The target is Coiled-coil domain-containing protein 115, from Ditrysia.

Target sequence: MPEQKQDAPSETVASELLDKIIVKQLHLMEEKMRCELNIESSIKNGSIHLAKSRYIMGQSSVSTARLPTESSTDFSASTVCETVQEDGVEQMRVVENDADNMVNPIRWFGVLVPQNMHKAQSIFQNTINFVVECVNVQLQLQRNSKLIEMLKQYINFEKLT

Starting binder: SDEEEMVRESLELARRLKRMARRASPEEAAEIEAIAERVYNHMRARGHTSSPNFLIFYFFLYG

Predicted complex (target, then binder):
Amino acid sequence: MPEQKQDAPSETVASELLDKIIVKQLHLMEEKMRCELNIESSIKNGSIHLAKSRYIMGQSSVSTARLPTESSTDFSASTVCETVQEDGVEQMRVVENDADNMVNPIRWFGVLVPQNMHKAQSIFQNTINFVVECVNVQLQLQRNSKLIEMLKQYINFEKLT
Amino acid sequence: SDEEEMVRESLELARRLKRMARRASPEEAAEIEAIAERVYNHMRARGHTSSPNFLIFYFFLYG
């Protein structure tokens, strides 16, 4: 019976797939690097704006108003993270909170809030997006590394037979 | 030892990457090398020099 019907990959096909997956690992590592750099830049810039905000508010403290709270949870009240399954793959995503009783924490600081506070809030909200992206890329790296290991073991087993 | 195994496997993967770069167009090969260099330099600057991925890119670029 001459047949070319195969249900399992040959060693040649598995070797070619391994080569492509190694290139995918290269691209994933670059994406991880980009996320890490974005997080670092965002934290630096957000912290600078927050510090300037507190300096400006401190200079106006002679008005006897209490200084704003330093809790970062106020900036994330409108943003949440959730874990989801996509085709059996675990991922994290950012979800905007649209609850009717949401309160923008900046409105607690009075009528005039330094522009730096608005900038800091925006930057830290974006930082959450970069962190979620970084986690998802790390999960992809882990899955891809397991696939690399499985293919290496399969190829070595086929050589022994 | 585990370290010797990791080095050997990283070298094998780097050789596979070199083979793919030689089979690719000159443009694709240059892109692969540029990405590997950027990632290598990033990991080196952060002290991530003991990971298998760092060794793969080190051997690909300089081995």

None of these binders has been made or tested, so every structure and every effect on binding is a prediction.

What does R38W+H42R do to the starting design? On the binder's second helix, R38 forms a salt bridge with the target's E30, while H42 rests against the target's M33 and L37 and hydrogen-bonds to its E36. The variant ranks worse, so the start remains the running best. It cannot be placed reliably on the target, leaving its contacts unknown. Losing a charge pair or the histidine's fit could be responsible, but this round cannot separate them.

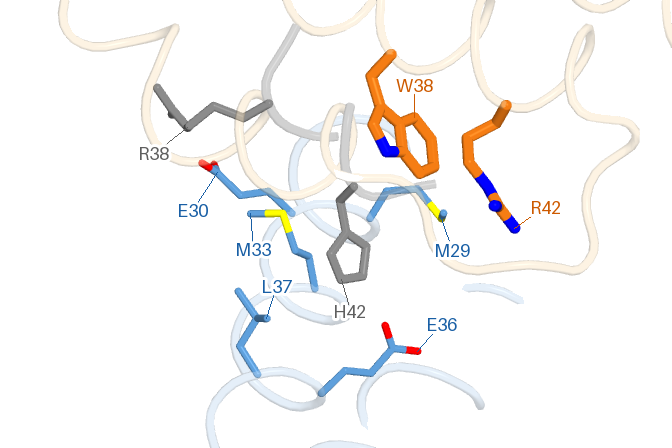
R38W+H42R laid onto the earlier pose, with old side chains gray, new ones orange, and target residues M29, E30, M33, E36 and L37 blue. Each close-up shows one of several predicted models, with close polar atoms joined by dashes; a bond that most other predictions lack is treated as absent in the text.

How does R23S+H48E compare? Neither binder residue, R23 on the first helix or H48 in a loop, keeps steady contact with the target. The pair ranks better and becomes the running best. S23 has no regular partner either, E48 sits near the like charge of the target's E36, and the binder's R46 gains a salt bridge with E36. That bridge may help, though neither mutation can be credited alone.

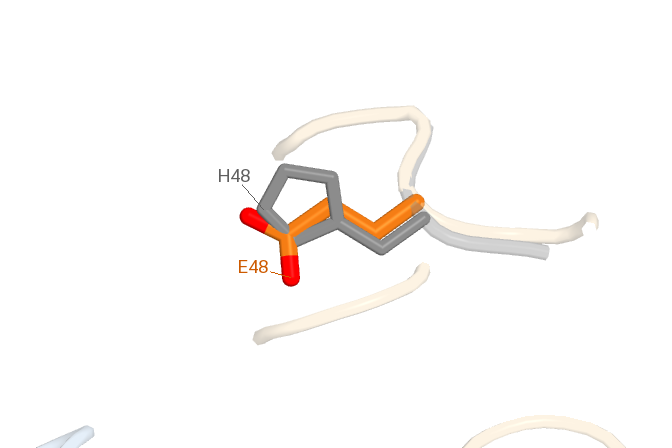
H48E, with no target residue near enough to draw.

What happens with E9S? On the binder's first helix, E9 forms a salt bridge with the target's K152 but also lies near its negatively charged E149. Predicted affinity rises sharply, and the mutation is carried forward. S9 hydrogen-bonds to K152. A small, neutral hydroxyl probably suits this spot because it can engage the lysine without repelling the neighboring glutamate.

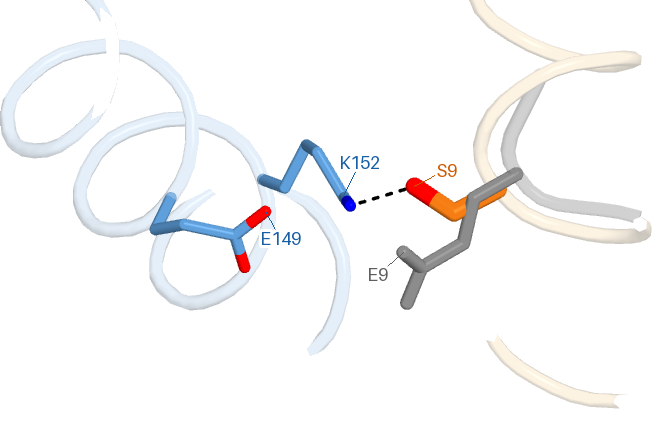
E9S beside the target's E149 and K152.

What is the effect of R16M+M20H? On the first helix, the binder's R16 hydrogen-bonds to the target's S15, lies along its L18 and I22, and forms a salt bridge with its D19. The binder's M20 touches the target's D19 and V23. This variant ranks far worse and is set aside. No dependable pose emerges. Removing a positive charge beside D19 is a plausible cause, although the loss of methionine may contribute.

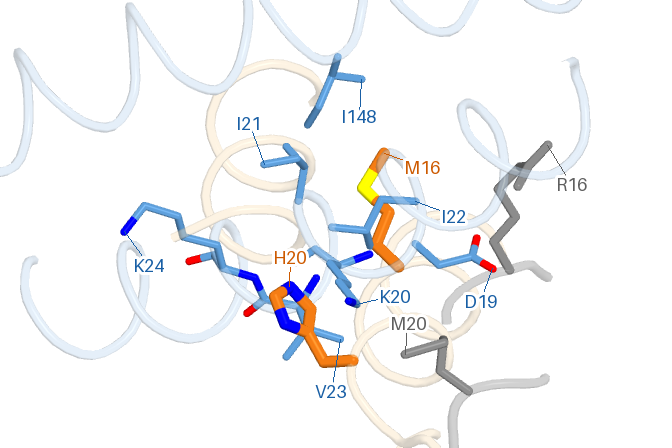
R16M+M20H laid onto the earlier pose, near target residues including D19, I22 and V23.

How does R16E fare alone? It reverses the charge of the binder arginine that meets the target's S15, L18, D19 and I22. Predicted affinity falls steeply, so R16 stays. The variant's placement is uncertain, but in the old pose glutamate would face D19, presumably turning attraction into repulsion.

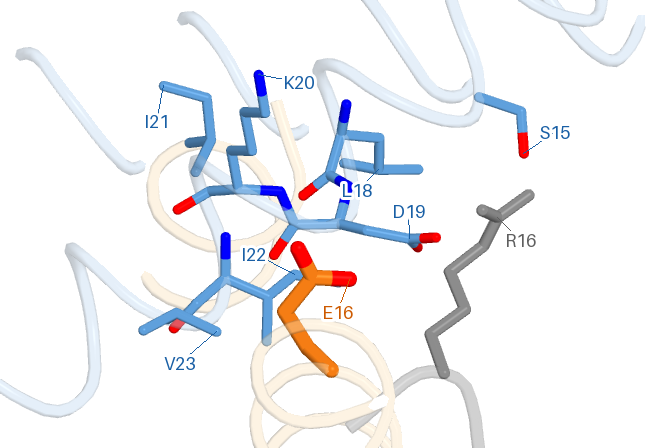
R16E laid onto the earlier pose, near target residues including S15, L18, D19 and I22.

What about R19E? The binder's R19, on the first helix, pairs with the target's D19 in the starting design but has no lasting target contact in the running best. The mutation is predicted to be very harmful and is dropped. The new glutamate finds no steady partner, and the binder shifts on the target. Direct contacts do not explain the loss, though negative charge in the general vicinity of D19 may be unfavorable.

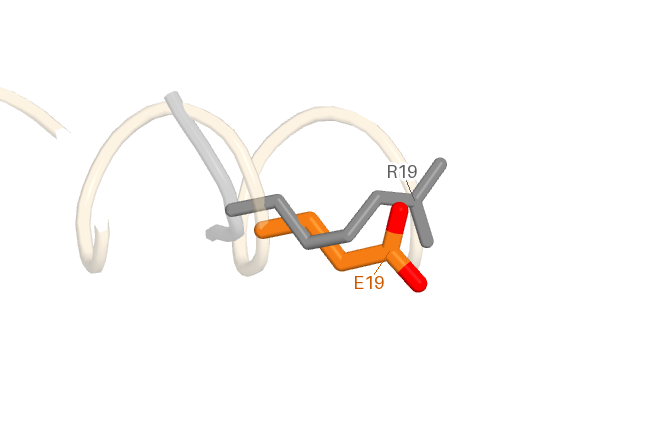
R19E, with no target residue within drawing distance.

Where does R16L rank? The binder's R16 combines nonpolar contact with the target's L18 and I22 and polar contact with its S15 and D19, whereas leucine's side chain is purely nonpolar. It ranks far worse than the running best, which stands. With no reliable pose to inspect, the likely lesson is that a hydrophobic side chain cannot replace arginine's reach, charge and hydrogen bonding.

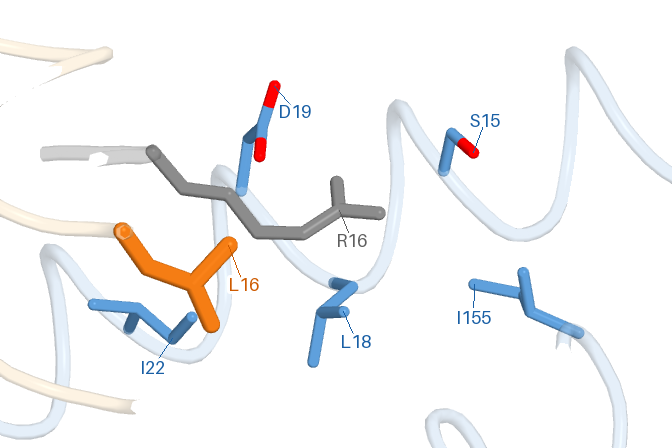
R16L with the target's S15, L18, D19, I22 and I155.

What follows from R16A+M20E? Both original binder residues contact the target's D19, with R16 also reaching its S15, L18 and I22, and M20 its V23. Predicted affinity falls a long way, and neither mutation is kept. The binding arrangement is again unresolved. Alanine removes most of a well-connected side chain and glutamate adds an acid near D19, so either could account for the result.

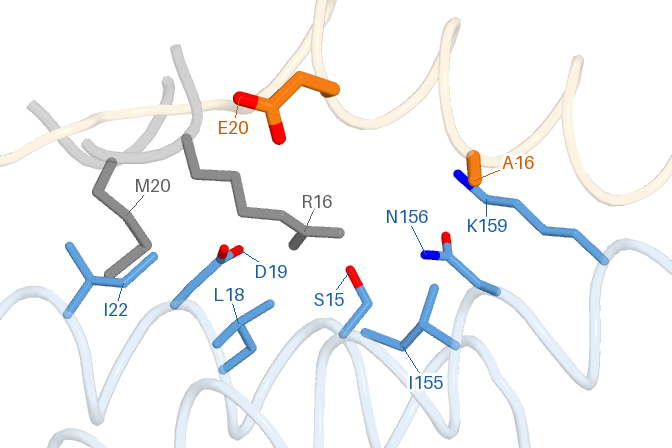
R16A+M20E laid onto the earlier pose, near target residues including S15, L18, D19 and I22.

What does F57L change? F57, on the binder's third helix, sits against the target's L26 and M29. The mutation is predicted to be helpful and joins the running best. L57 retains contact only with M29. Elsewhere, the binder's M43 leaves M29, and its R16 loses a hydrogen bond to the backbone of the target's S15. These losses do not explain the gain; perhaps leucine fits more comfortably than a rigid ring.

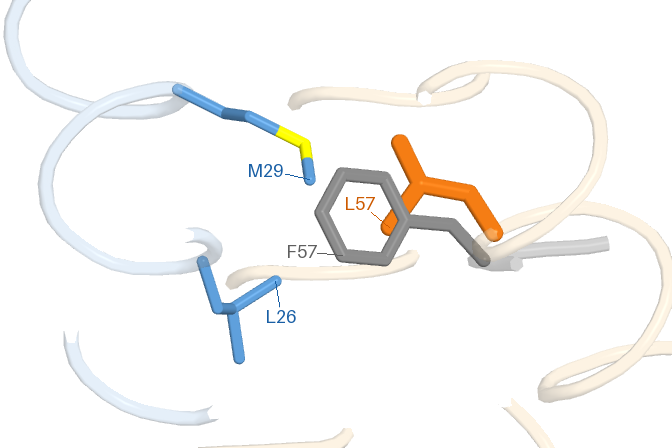
F57L beside the target's L26 and M29.

How does the design respond to E12L+R38A? The binder's E12, on the first helix, just grazes the target's K152. Its R38 pairs with the target's E30 and touches M33, near the like charge of the target's R34. The variant ranks far worse and is discarded. Neither new residue holds a target contact, and the pose moves. Losing the bridge to E30 is a reasonable explanation, but E12L may share the blame.

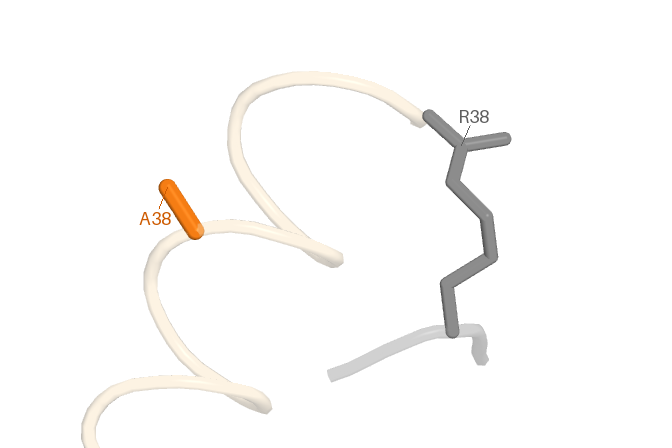
R38A with the old binder laid onto the new pose and no target residue close enough to draw.

What comes of L17S? L17, on the binder's first helix, makes hydrophobic contact with the target's I22. A large fall in predicted affinity keeps leucine in place. S17 hardly reaches I22, and the binder's I32 loses contact with the target's L26. Serine is probably too small and polar to cover this nonpolar stretch.

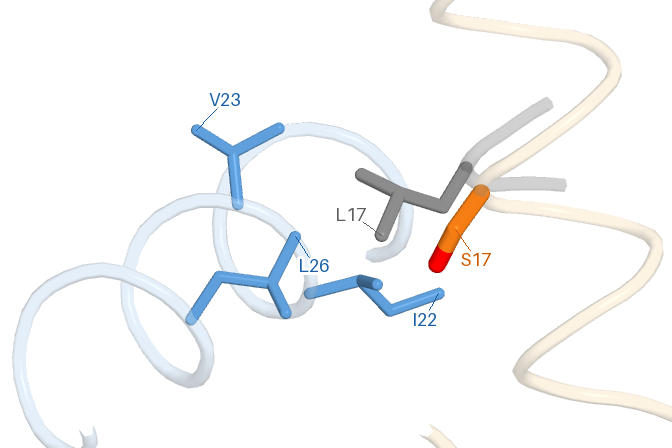
L17S with the target's I22, V23 and L26.

How does I35K fare? On the binder's second helix, I35 lies against the target's L26 and E30. The mutation is predicted to be harmless but brings no clear gain, so it is not adopted. K35 keeps both contacts and adds a salt bridge with E30, its carbon chain apparently standing in for isoleucine. Other changes may cancel out: for example, the binder's L17 and A36 gain contact with the target's V23 and L26, respectively, while its R16 and I32 part from the target's I22 and L26.

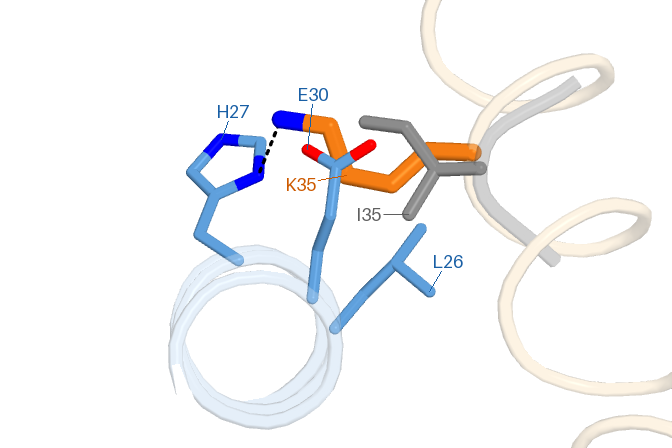
I35K with the target's L26, H27 and E30.

And R38K? The binder's R38 bridges to the target's E30, leans on its M33 and lies near its R34. Predicted affinity holds about level, and the running best retains arginine. K38 reproduces the same interactions, suggesting that a long, positive side chain matters more here than arginine's particular shape.

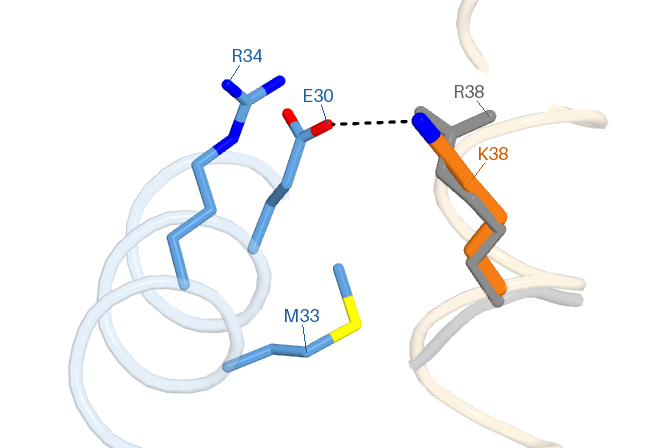
R38K with the target's E30, M33 and R34.

What does M6I do? M6, early in the binder's first helix, has no consistent target contact. The variant ranks about the same and is not taken forward. I6 also stays clear of the target, which probably explains why exchanging these hydrophobic residues matters little.

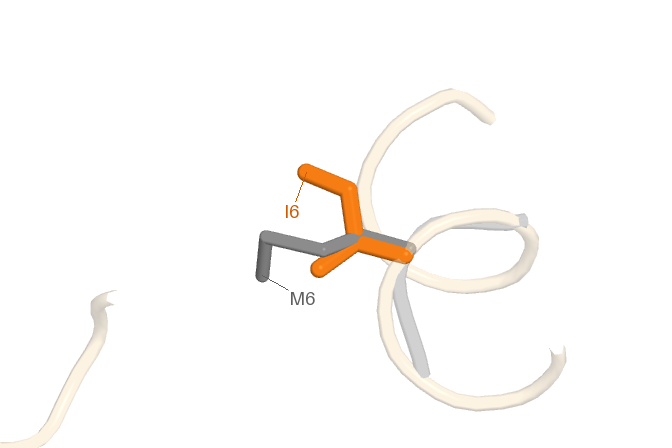
M6I, with no target residue close enough to show.

What is the result of A36I? The binder's A36, on the second helix, only brushes the target's L26. Predicted affinity is essentially unchanged, and alanine stays. I36 settles against L26, but the binder's I32 loses its own contact with that leucine. The larger side chain seems to trade one contact for another.

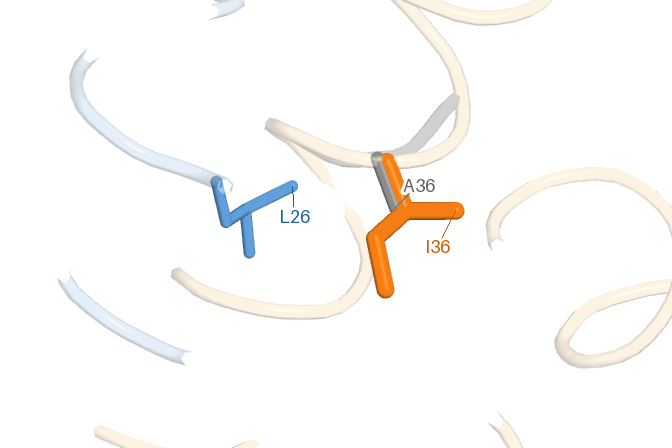
A36I beside the target's L26.

Where does I35G+H42V land? The binder's I35 covers the target's L26 and E30, and its H42 meets the target's M33, L37 and E36. The pair is predicted to be harmful and is left behind. G35 makes only faint contact, while V42 keeps M33 but loses L37 and the hydrogen bond to E36. Among other adjustments, the binder's R38 comes away from M33. Reduced packing, the missing hydrogen bond and glycine's tendency to loosen helices could all contribute.

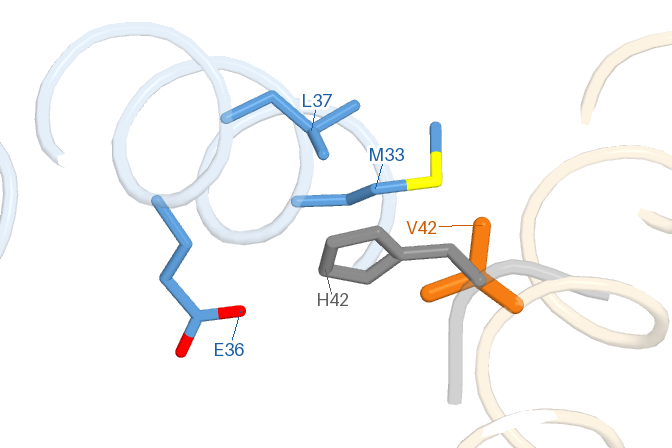
H42V with the target's M33, E36 and L37.

How does L17W+N53Q compare? The binder's L17 touches the target's I22, while N53, on its third helix, hydrogen-bonds to the target's Q25 and rests on its M29. This variant ranks worse, leaving the running best intact. W17 reaches the target's L26 as well as I22, and the binder's R16 regains its bond to the backbone of the target's S15. Q53 keeps M29 but loses the bond to Q25. That loss or the bulk of tryptophan may outweigh the added contacts.

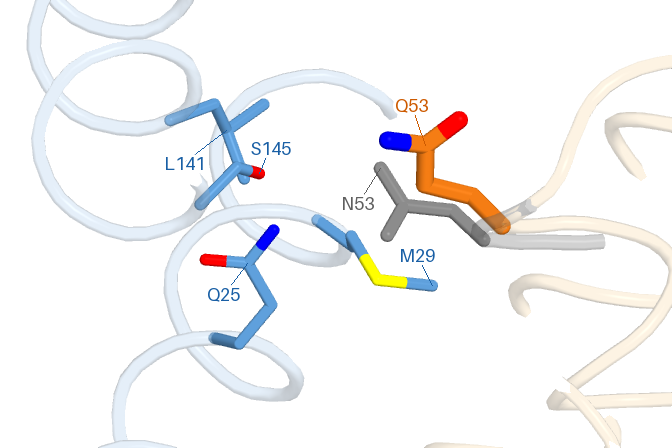
N53Q with the target's Q25, M29, L141 and S145.

What happens with R16K+M20R? The binder's R16 engages the target's S15, L18, D19 and I22, and its M20 now lies against the target's D19, I22 and V23. The pair ranks about level with the running best and is not adopted. K16 preserves the hydrogen bond to S15 and the contacts with L18 and I22, but lacks the salt bridge, while R20 merely skims V23. Since every variant without a positive residue at binder position 16 ranks far worse, charge and reach may matter more than that specific bridge, although R20 could be compensating.

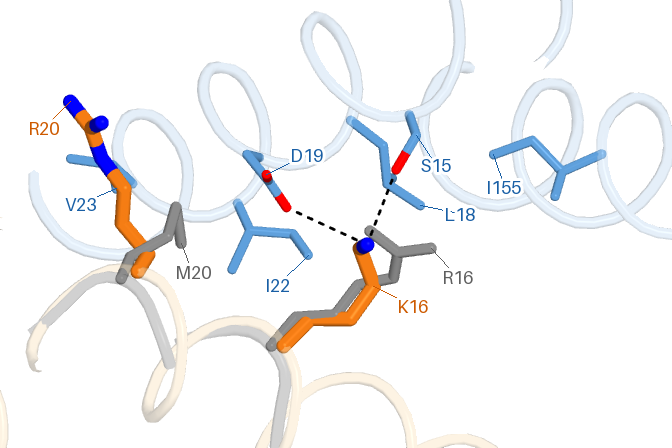
R16K+M20R with the target's S15, L18, D19, I22, V23 and I155.

The best design overall carries R23S+H48E, E9S and F57L. It ranks far better than the start, and its interface is predicted with confidence.

Final binder: SDEEEMVRSSLELARRLKRMARSASPEEAAEIEAIAERVYNHMRARGETSSPNFLILYFFLYG

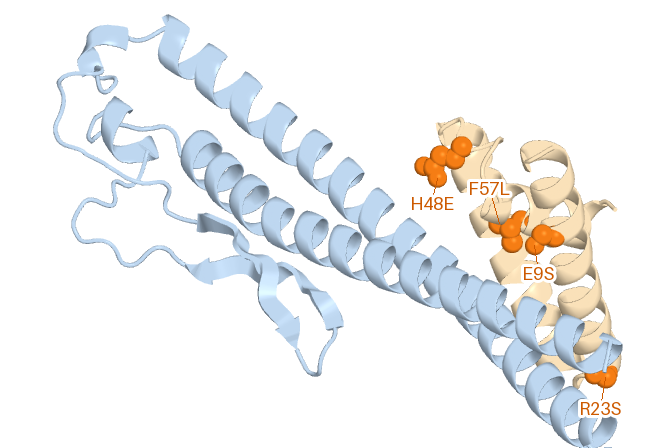
The final complex, with the target pale blue, the binder pale orange, and side chains that differ from the start as orange spheres.

The predictions favor a binder that covers the target's nonpolar strip of I22, V23, L26 and M29 with hydrophobic side chains, here the binder's L13, L17, M20, I32, I35, V39 and L57. Leucine is preferred to serine at position 17 and to phenylalanine at 57. Position 35 tolerates lysine, and extra bulk at 36 brings no clear benefit.

Around that strip, the predictions favor long, positive side chains at binder positions 16 and 38, facing the target's D19 and E30, and a small, neutral hydrogen-bonding residue at 9, facing the target's K152. They also support keeping the binder's H42 and R46 by the target's E36, and its N53 by the target's Q25, though none of these is varied alone. The changes to avoid are acids at binder positions 16 and 19, loss of positive charge at 16, and a small polar residue at 17. On the weaker evidence of paired mutations, it is also best to avoid removing the charge at 38 or shrinking 35 and 42 together.